# Fitting a minibinder to a PadR family regulator

The target is a PadR family transcriptional regulator from Actinomycetes: MSLRYAVLGLVAELDGASGYDLVRLFEMSLGNVWSATQSQIYAELGKLTDDGLIEVAAVGPRGRKEYAVTEPGRVQLHRWLAETTPKPIGRDEAMMRIFLLGRLGPEAAMRFLDEQAAALEAERADTIELEQSIPWGEDDFSFYGHLVLDYGKQFIAFRRDWYRRAREQVEAREKSRSAE

The starting design is a 71-residue minibinder: SPHEERQVGVLIRMGLAIGGTLEGAKEVLELMLKEAEAEDLENASEEFQANVEFSIKMTKKAIALIEKLLQ

Predicted structure:
Amino acid sequence: MSLRYAVLGLVAELDGASGYDLVRLFEMSLGNVWSATQSQIYAELGKLTDDGLIEVAAVGPRGRKEYAVTEPGRVQLHRWLAETTPKPIGRDEAMMRIFLLGRLGPEAAMRFLDEQAAALEAERADTIELEQSIPWGEDDFSFYGHLVLDYGKQFIAFRRDWYRRAREQVEAREKSRSAE
Amino acid sequence: SPHEERQVGVLIRMGLAIGGTLEGAKEVLELMLKEAEAEDLENASEEFQANVEFSIKMTKKAIALIEKLLQ
């Protein structure tokens, strides 16, 4: 999948923006569902420029750049949205680790599951704070952005709850084995 | 300057795209300003420093313009 189309879409939404402002926009809109570093976003701006899908509309002091979408960029973005299918979710290291968790023994396994649930609860709290800080409007960008944030919030909660239930199952299994 | 006025316009459009109203846009821009002012510039590249400094300046101007429009 390509960070390419995420960045292209944000440049099209905020025509004329600097790279920094585009990174800020990314973090507010996609950051909870799509992982990218600032350097990855800047690298993609360079690739899109090289490919003629965006252009540097202005250069400011110390190399500050401002970006605009080109007509080819608008066409390619529309084609990607309208004519392609999202790729399925790939590998999940956490689930691979869960599969092997019995090798640690039950106490360490429960500790791992507790740690994952706690990390996800902290992430959920951060996501709720972000949601509450944004004055969501009725424009399409705001509506679909909020929809994506809500998906991320619910997915975090689902994963946290799964870890809590998995931890309970391990504990119950061990109590049953000890009673025998 | 005309360049600064264009960039103020970009930021106001960003604020409106998220916030929907001038009041909402002001709140978005205030959030952006707070985060930009918290950036650690001590070991940042010259380009990153220029981006953050200019964004702070333009965001302050955008907020001030919105405040005048809300009067």

The binder's three helices face a varied site. The target offers the ring of Tyr20, the charged pair Asp21 and Arg24, a nonpolar patch around Leu25 and Met28, a loop carrying Pro135, and a polar stretch from Arg62 to Glu66.

Every structure and every shift in binding here comes from computation, not experiment. Each candidate is built from the best design so far, the incumbent, and compared with it. Replacements are always in the binder.

1. What does p.Gln7Lys + p.Glu27His + p.Glu53Tyr do? Gln7 hydrogen-bonds to target Gly16, Arg64 and Glu66, Glu27 touches target Pro135, and Glu53 forms a salt bridge with target Arg62. The combination is expected to hurt and is dropped. Lys7 pairs with target Asp21 instead, His27 keeps the proline contact, and Tyr53 finds no steady partner. Losing glutamine's hydrogen bonds may contribute, but no replacement is isolated.

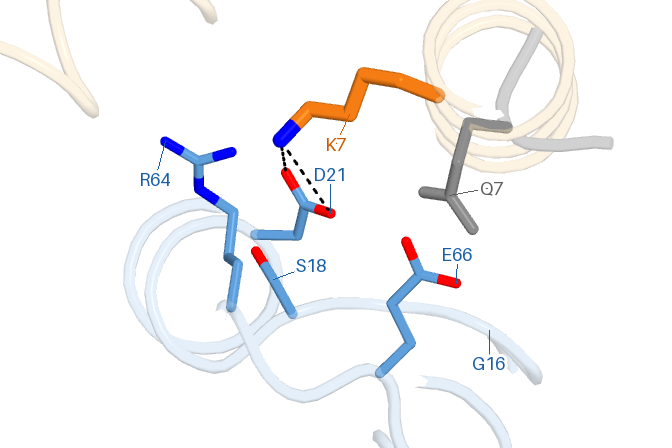
The p.Gln7Lys replacement, old side chain in gray and new in orange, with target Gly16, Asp21, Arg64 and Glu66 in blue. Here and below, any dashes link polar atoms that lie close in one sampled model; the text follows the consensus of the predictions, so the two can differ.

2. How does p.Phe48His + p.Ala50Pro fare? Phe48 rests against target Tyr20, and Ala50 against target Arg62. The pair is predicted to be harmless, but without a gain the incumbent stays. Pro50 keeps the arginine contact while His48 loses the tyrosine, suggesting that the phenyl ring is dispensable.

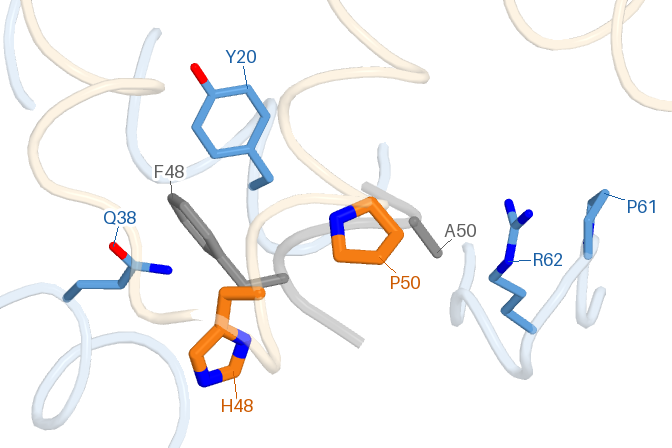
A view of p.Phe48His + p.Ala50Pro with target Tyr20, Gln38, Pro61 and Arg62.

3. What about p.Gly19Trp + p.Val28Leu? Binder Gly19 grazes the target loop from Pro135 to Gly137, and Val28 touches target Met28 and Pro135. This candidate is expected to hurt badly and is discarded. It cannot be placed reliably on the target, so its contacts are unknown. Tryptophan may be too bulky beside the loop, though leucine could share the blame.

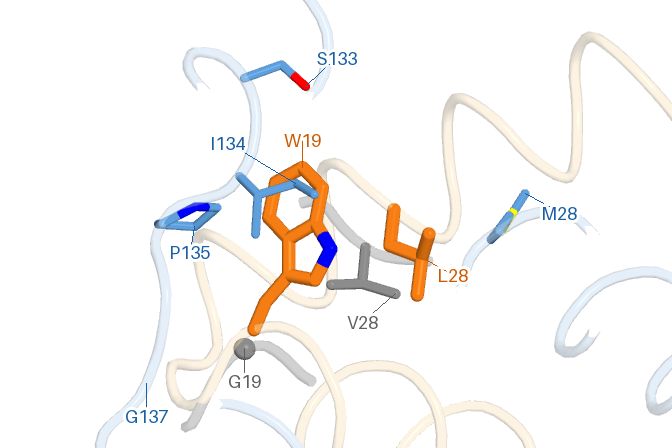
The p.Gly19Trp + p.Val28Leu pair with target Met28, Ser133, Pro135 and Gly137.

4. What comes of p.Met14Phe + p.Glu27Ala? Met14 lies against target Leu14 and Leu25, and Glu27 against target Pro135. Predicted binding hardly moves, and the incumbent stands. Phe14 additionally reaches target Arg24 and Met28, but binder Ile18 loses that methionine and Ala27 leaves the proline. Gains and losses may cancel.

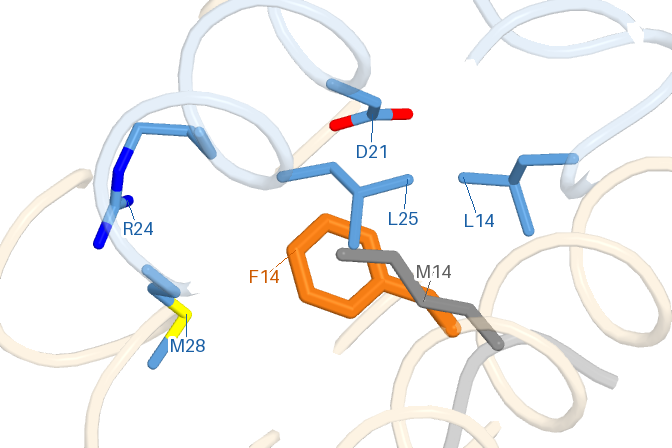
A close-up of p.Met14Phe among target Leu14, Arg24, Leu25 and Met28.

5. Where does p.Asn51Glu + p.Glu53Leu lead? Asn51 touches target Tyr20, and Glu53 pairs with target Arg62. The change is predicted to be neutral and is not kept. Glu51 adds hydrogen bonds to target Tyr42 and the backbone of target Tyr20, while Leu53 gives up the salt bridge, perhaps offsetting them.

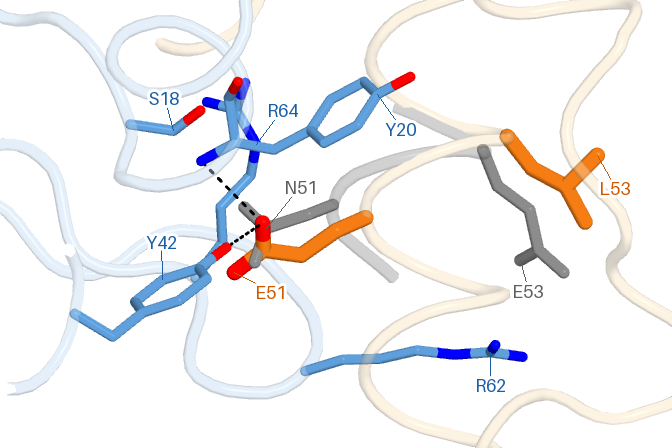
The p.Asn51Glu + p.Glu53Leu pair with target Tyr20, Tyr42, Arg62 and Arg64.

6. What happens with p.His3Asn + p.Gln7Met? Both original residues hydrogen-bond to target Glu66, and Gln7 also to target Gly16 and Arg64. The pair is predicted to be harmful, so the incumbent remains. Asn3 has no steady partner, and Met7 only brushes the target. Methionine cannot reproduce an amide's hydrogen bonds, and the loss of this polar cluster is the likely cost.

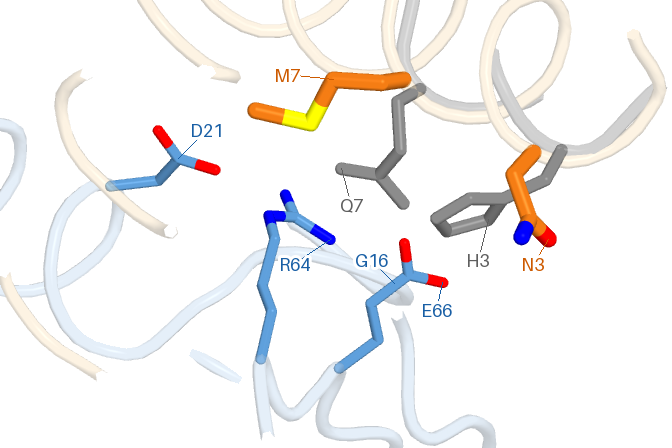
A view of p.His3Asn + p.Gln7Met with target Gly16, Asp21, Arg64 and Glu66.

7. How about p.Leu16Asn + p.Glu53Tyr? Leu16 scarcely reaches target Asp139, and Glu53 pairs with target Arg62. This candidate is expected neither to help nor to hurt, and is set aside. Asn16 stays peripheral and Tyr53 loses the salt bridge. That bridge seems expendable, which points toward the other replacements in the first candidate.

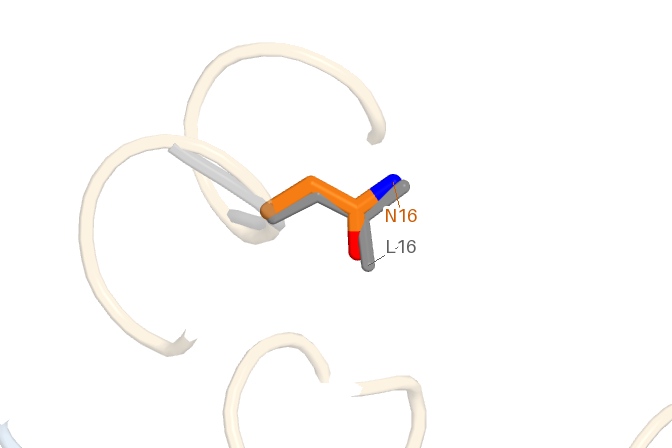
A close-up of p.Leu16Asn, with no target residue near enough to draw.

8. What is the effect of p.Ile18Val + p.Glu46Asp + p.Ala50Thr? Ile18 nestles against target Leu25 and Met28, while Glu46 and Ala50 meet target Arg62, the former through a salt bridge. The set is expected to hurt and is rejected. Val18 trades target Leu25 for Phe141, Thr50 keeps its contact, and both Asp46 and binder Glu53 lose the arginine. Shorter side chains at 18 and 46 may lack the necessary reach.

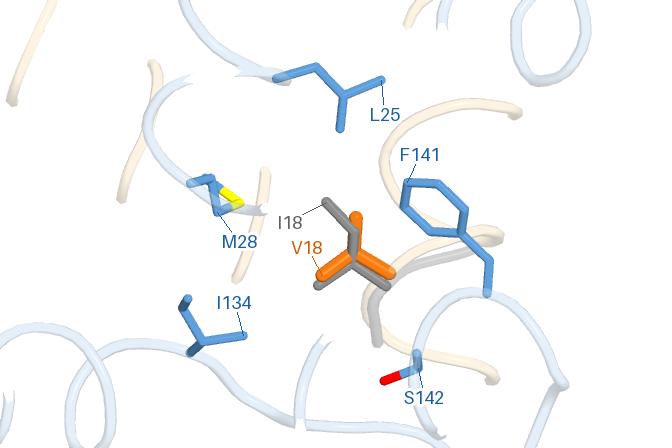
The p.Ile18Val replacement among target Leu25, Met28, Phe141 and Ser142.

9. How does p.Gly24Asn + p.Met32Phe fare? Gly24 grazes target Pro135, and Met32 leans on target Arg24. Predicted to be helpful, this candidate becomes the incumbent. Asn24 settles against the proline, and Phe32 spans target Arg24 and Met28, with a backbone hydrogen bond to the arginine. Fuller packing probably explains the gain, although either replacement could be responsible.

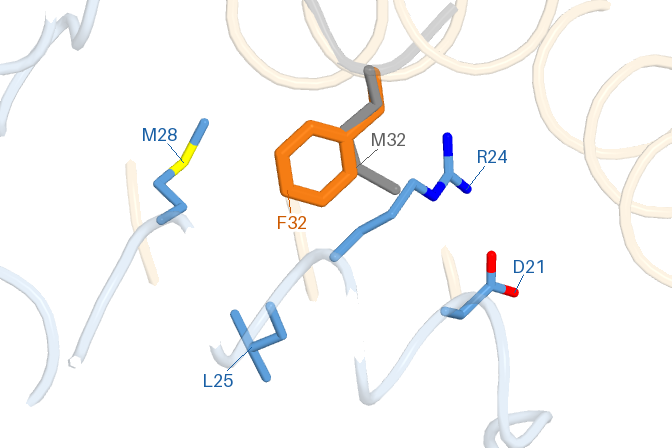
A close-up of p.Met32Phe with target Asp21, Arg24, Leu25 and Met28.

10. What does p.Glu53Lys + p.Ser55Arg do? Glu53 pairs with target Arg62, while Ser55 touches target Tyr20 and hydrogen-bonds to target Asp21 and Arg24. The pair is predicted to be very harmful and is dropped. No dependable bound arrangement emerges. Both replacements bring positive charge toward target arginines, and Arg55 may also overfill a space suited to serine.

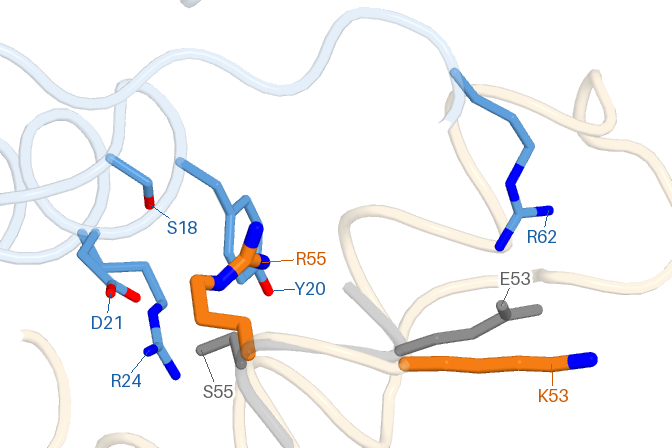
The p.Glu53Lys + p.Ser55Arg pair, overlaid on the incumbent's pose, with target Tyr20, Asp21, Arg24 and Arg62.

11. What comes of p.Phe48Met + p.Asn51Asp? In the incumbent, Phe48 touches target Tyr20 and Gln38, and Asn51 touches target Tyr20 and Arg64. The pair is expected to help, and both replacements carry forward. Met48 extends to target Tyr42. Asp51 hydrogen-bonds to that tyrosine and to the target backbone at Gly19 and Tyr20, and forms a salt bridge with target Arg64. A carboxylate suits the exposed backbone amides at a helix's start. The earlier Glu51 made similar bonds without the bridge, so aspartate may fit better, but methionine's share is unresolved.

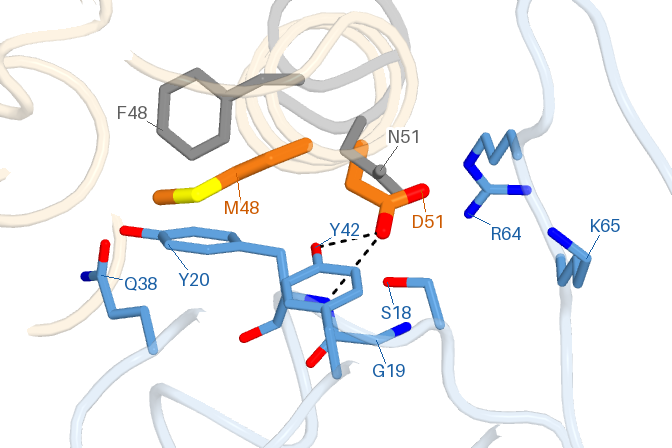
A view of p.Phe48Met + p.Asn51Asp with target Gly19, Tyr20, Gln38, Tyr42 and Arg64.

12. What about p.Gln7Lys + p.Asn24Gly + p.Gln49Lys? Gln7 hydrogen-bonds to target Gly16 and Glu66, Asn24 touches target Pro135, and Gln49 hydrogen-bonds to target Arg62. The set is predicted to be harmless, and the incumbent holds. Gly24 and Lys49 make only glancing contact, but Lys7 finds target Ser18 and Asp21, despite the like charge of target Arg64 nearby. Binder Arg6 takes up target Glu66. These new pairings may compensate, though similar ones did not rescue the first candidate.

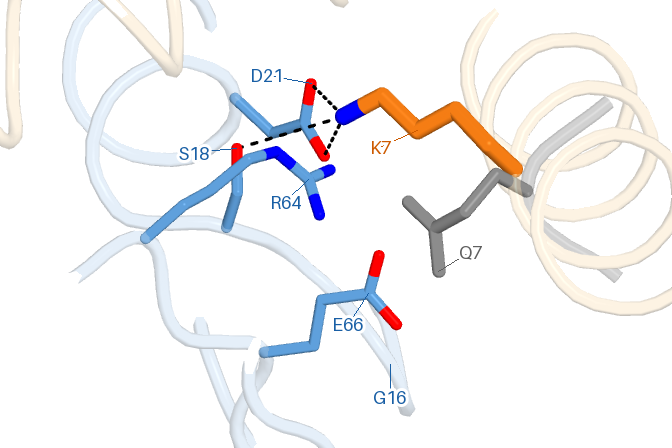
The p.Gln7Lys replacement with target Gly16, Ser18, Asp21, Arg64 and Glu66.

13. Where does p.Gln7Asn + p.Gly19Val + p.Asn24Met lead? Gln7 bonds to target Gly16 and Glu66, while binder Gly19 and Asn24 border target Pro135. This combination is expected to hurt severely and is discarded. Asn7 bonds to target Arg64 and Glu66 but misses the glycine. Val19 and Met24 both touch the proline, which binder Glu27 loses. The contacts alone do not explain so large a drop. Crowding at binder position 19 would fit the third candidate too, but remains an inference.

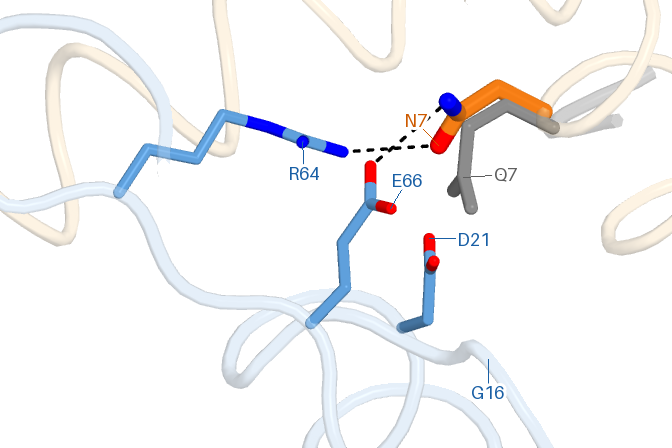
A close-up of p.Gln7Asn with target Gly16, Asp21, Arg64 and Glu66.

14. What happens with p.Ile18Ala + p.Ala36Leu? Ile18 sits among target Leu25, Met28 and Phe141, and Ala36 touches target Tyr20. The candidate is predicted to be harmful and goes no further. Leu36 keeps the tyrosine contact. Ala18 retains backbone hydrogen bonds to target Gly137 and Ser142 but loses the nonpolar contacts, the likeliest cause.

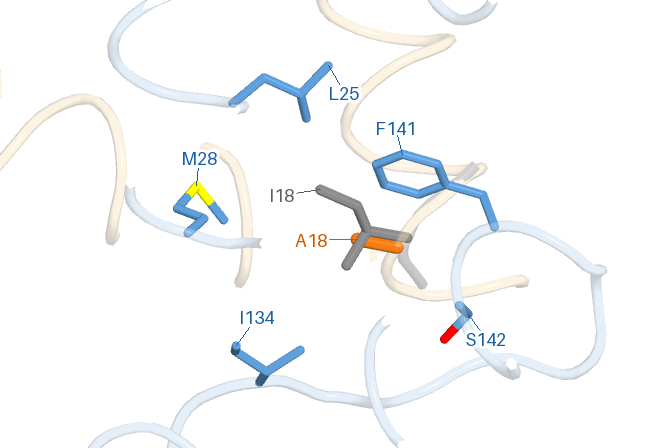
The p.Ile18Ala replacement among target Leu25, Met28, Ile134 and Phe141.

15. What is the effect of p.Leu11Lys + p.Leu31Lys + p.Ser45Leu? Leu11 skims target Asp21, Leu31 touches target Ser133, and Ser45 has no steady partner. The set is expected to help and is adopted. Lys11 forms a salt bridge with the aspartate, Lys31 hydrogen-bonds to the serine while lying along target Met28, and Leu45 stays unengaged. Lysine plausibly suits these polar partners better than leucine, though no replacement is tested alone.

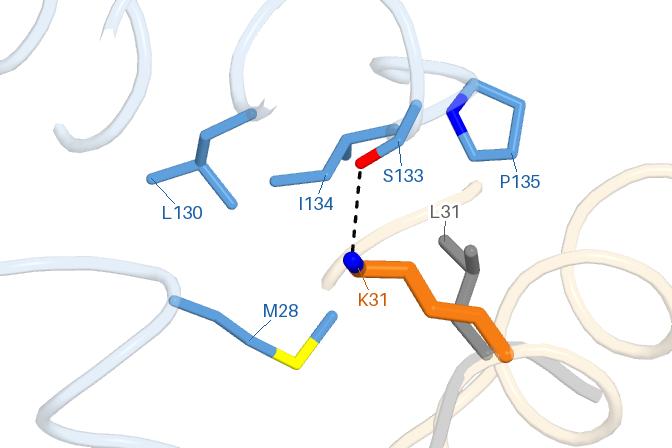
A view of p.Leu31Lys with target Met28, Leu130, Ser133 and Pro135.

The best design carries p.Leu11Lys + p.Gly24Asn + p.Leu31Lys + p.Met32Phe + p.Ser45Leu + p.Phe48Met + p.Asn51Asp. Its interface is modelled with confidence, and it is predicted to bind far better than the starting design.

Its sequence is: SPHEERQVGVKIRMGLAIGGTLENAKEVLEKFLKEAEAEDLENALEEMQADVEFSIKMTKKAIALIEKLLQ

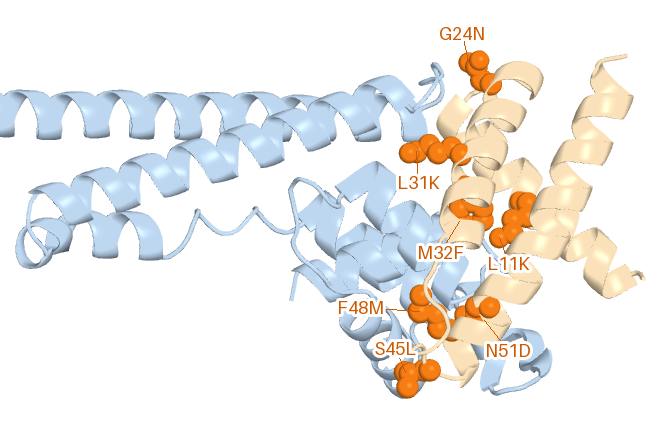
The final complex, with the target pale blue, the binder pale orange, and side chains that differ from the start as orange spheres.

On the binder's first helix, the predictions favor hydrogen-bonding side chains at 3 and 7 facing target Glu66, a positive charge at 11 beside target Asp21, and a nonpolar side chain of isoleucine's size at 18. On the second, they favor asparagine at 24 by target Pro135, lysine at 31 reaching target Ser133, and an aromatic ring at 32 against target Arg24. On the third, they favor flexible, nonpolar methionine at 48 and a short acid at 51, gathered around target Tyr20, Tyr42 and Arg64.

These preferences come from grouped replacements, so individual credit is tentative. Binder positions 16, 27 and 53 look tolerant. The predictions argue against adding bulk at 19, placing a large positive residue at 55, shrinking Ile18, or removing the hydrogen bonds at 3 and 7 together.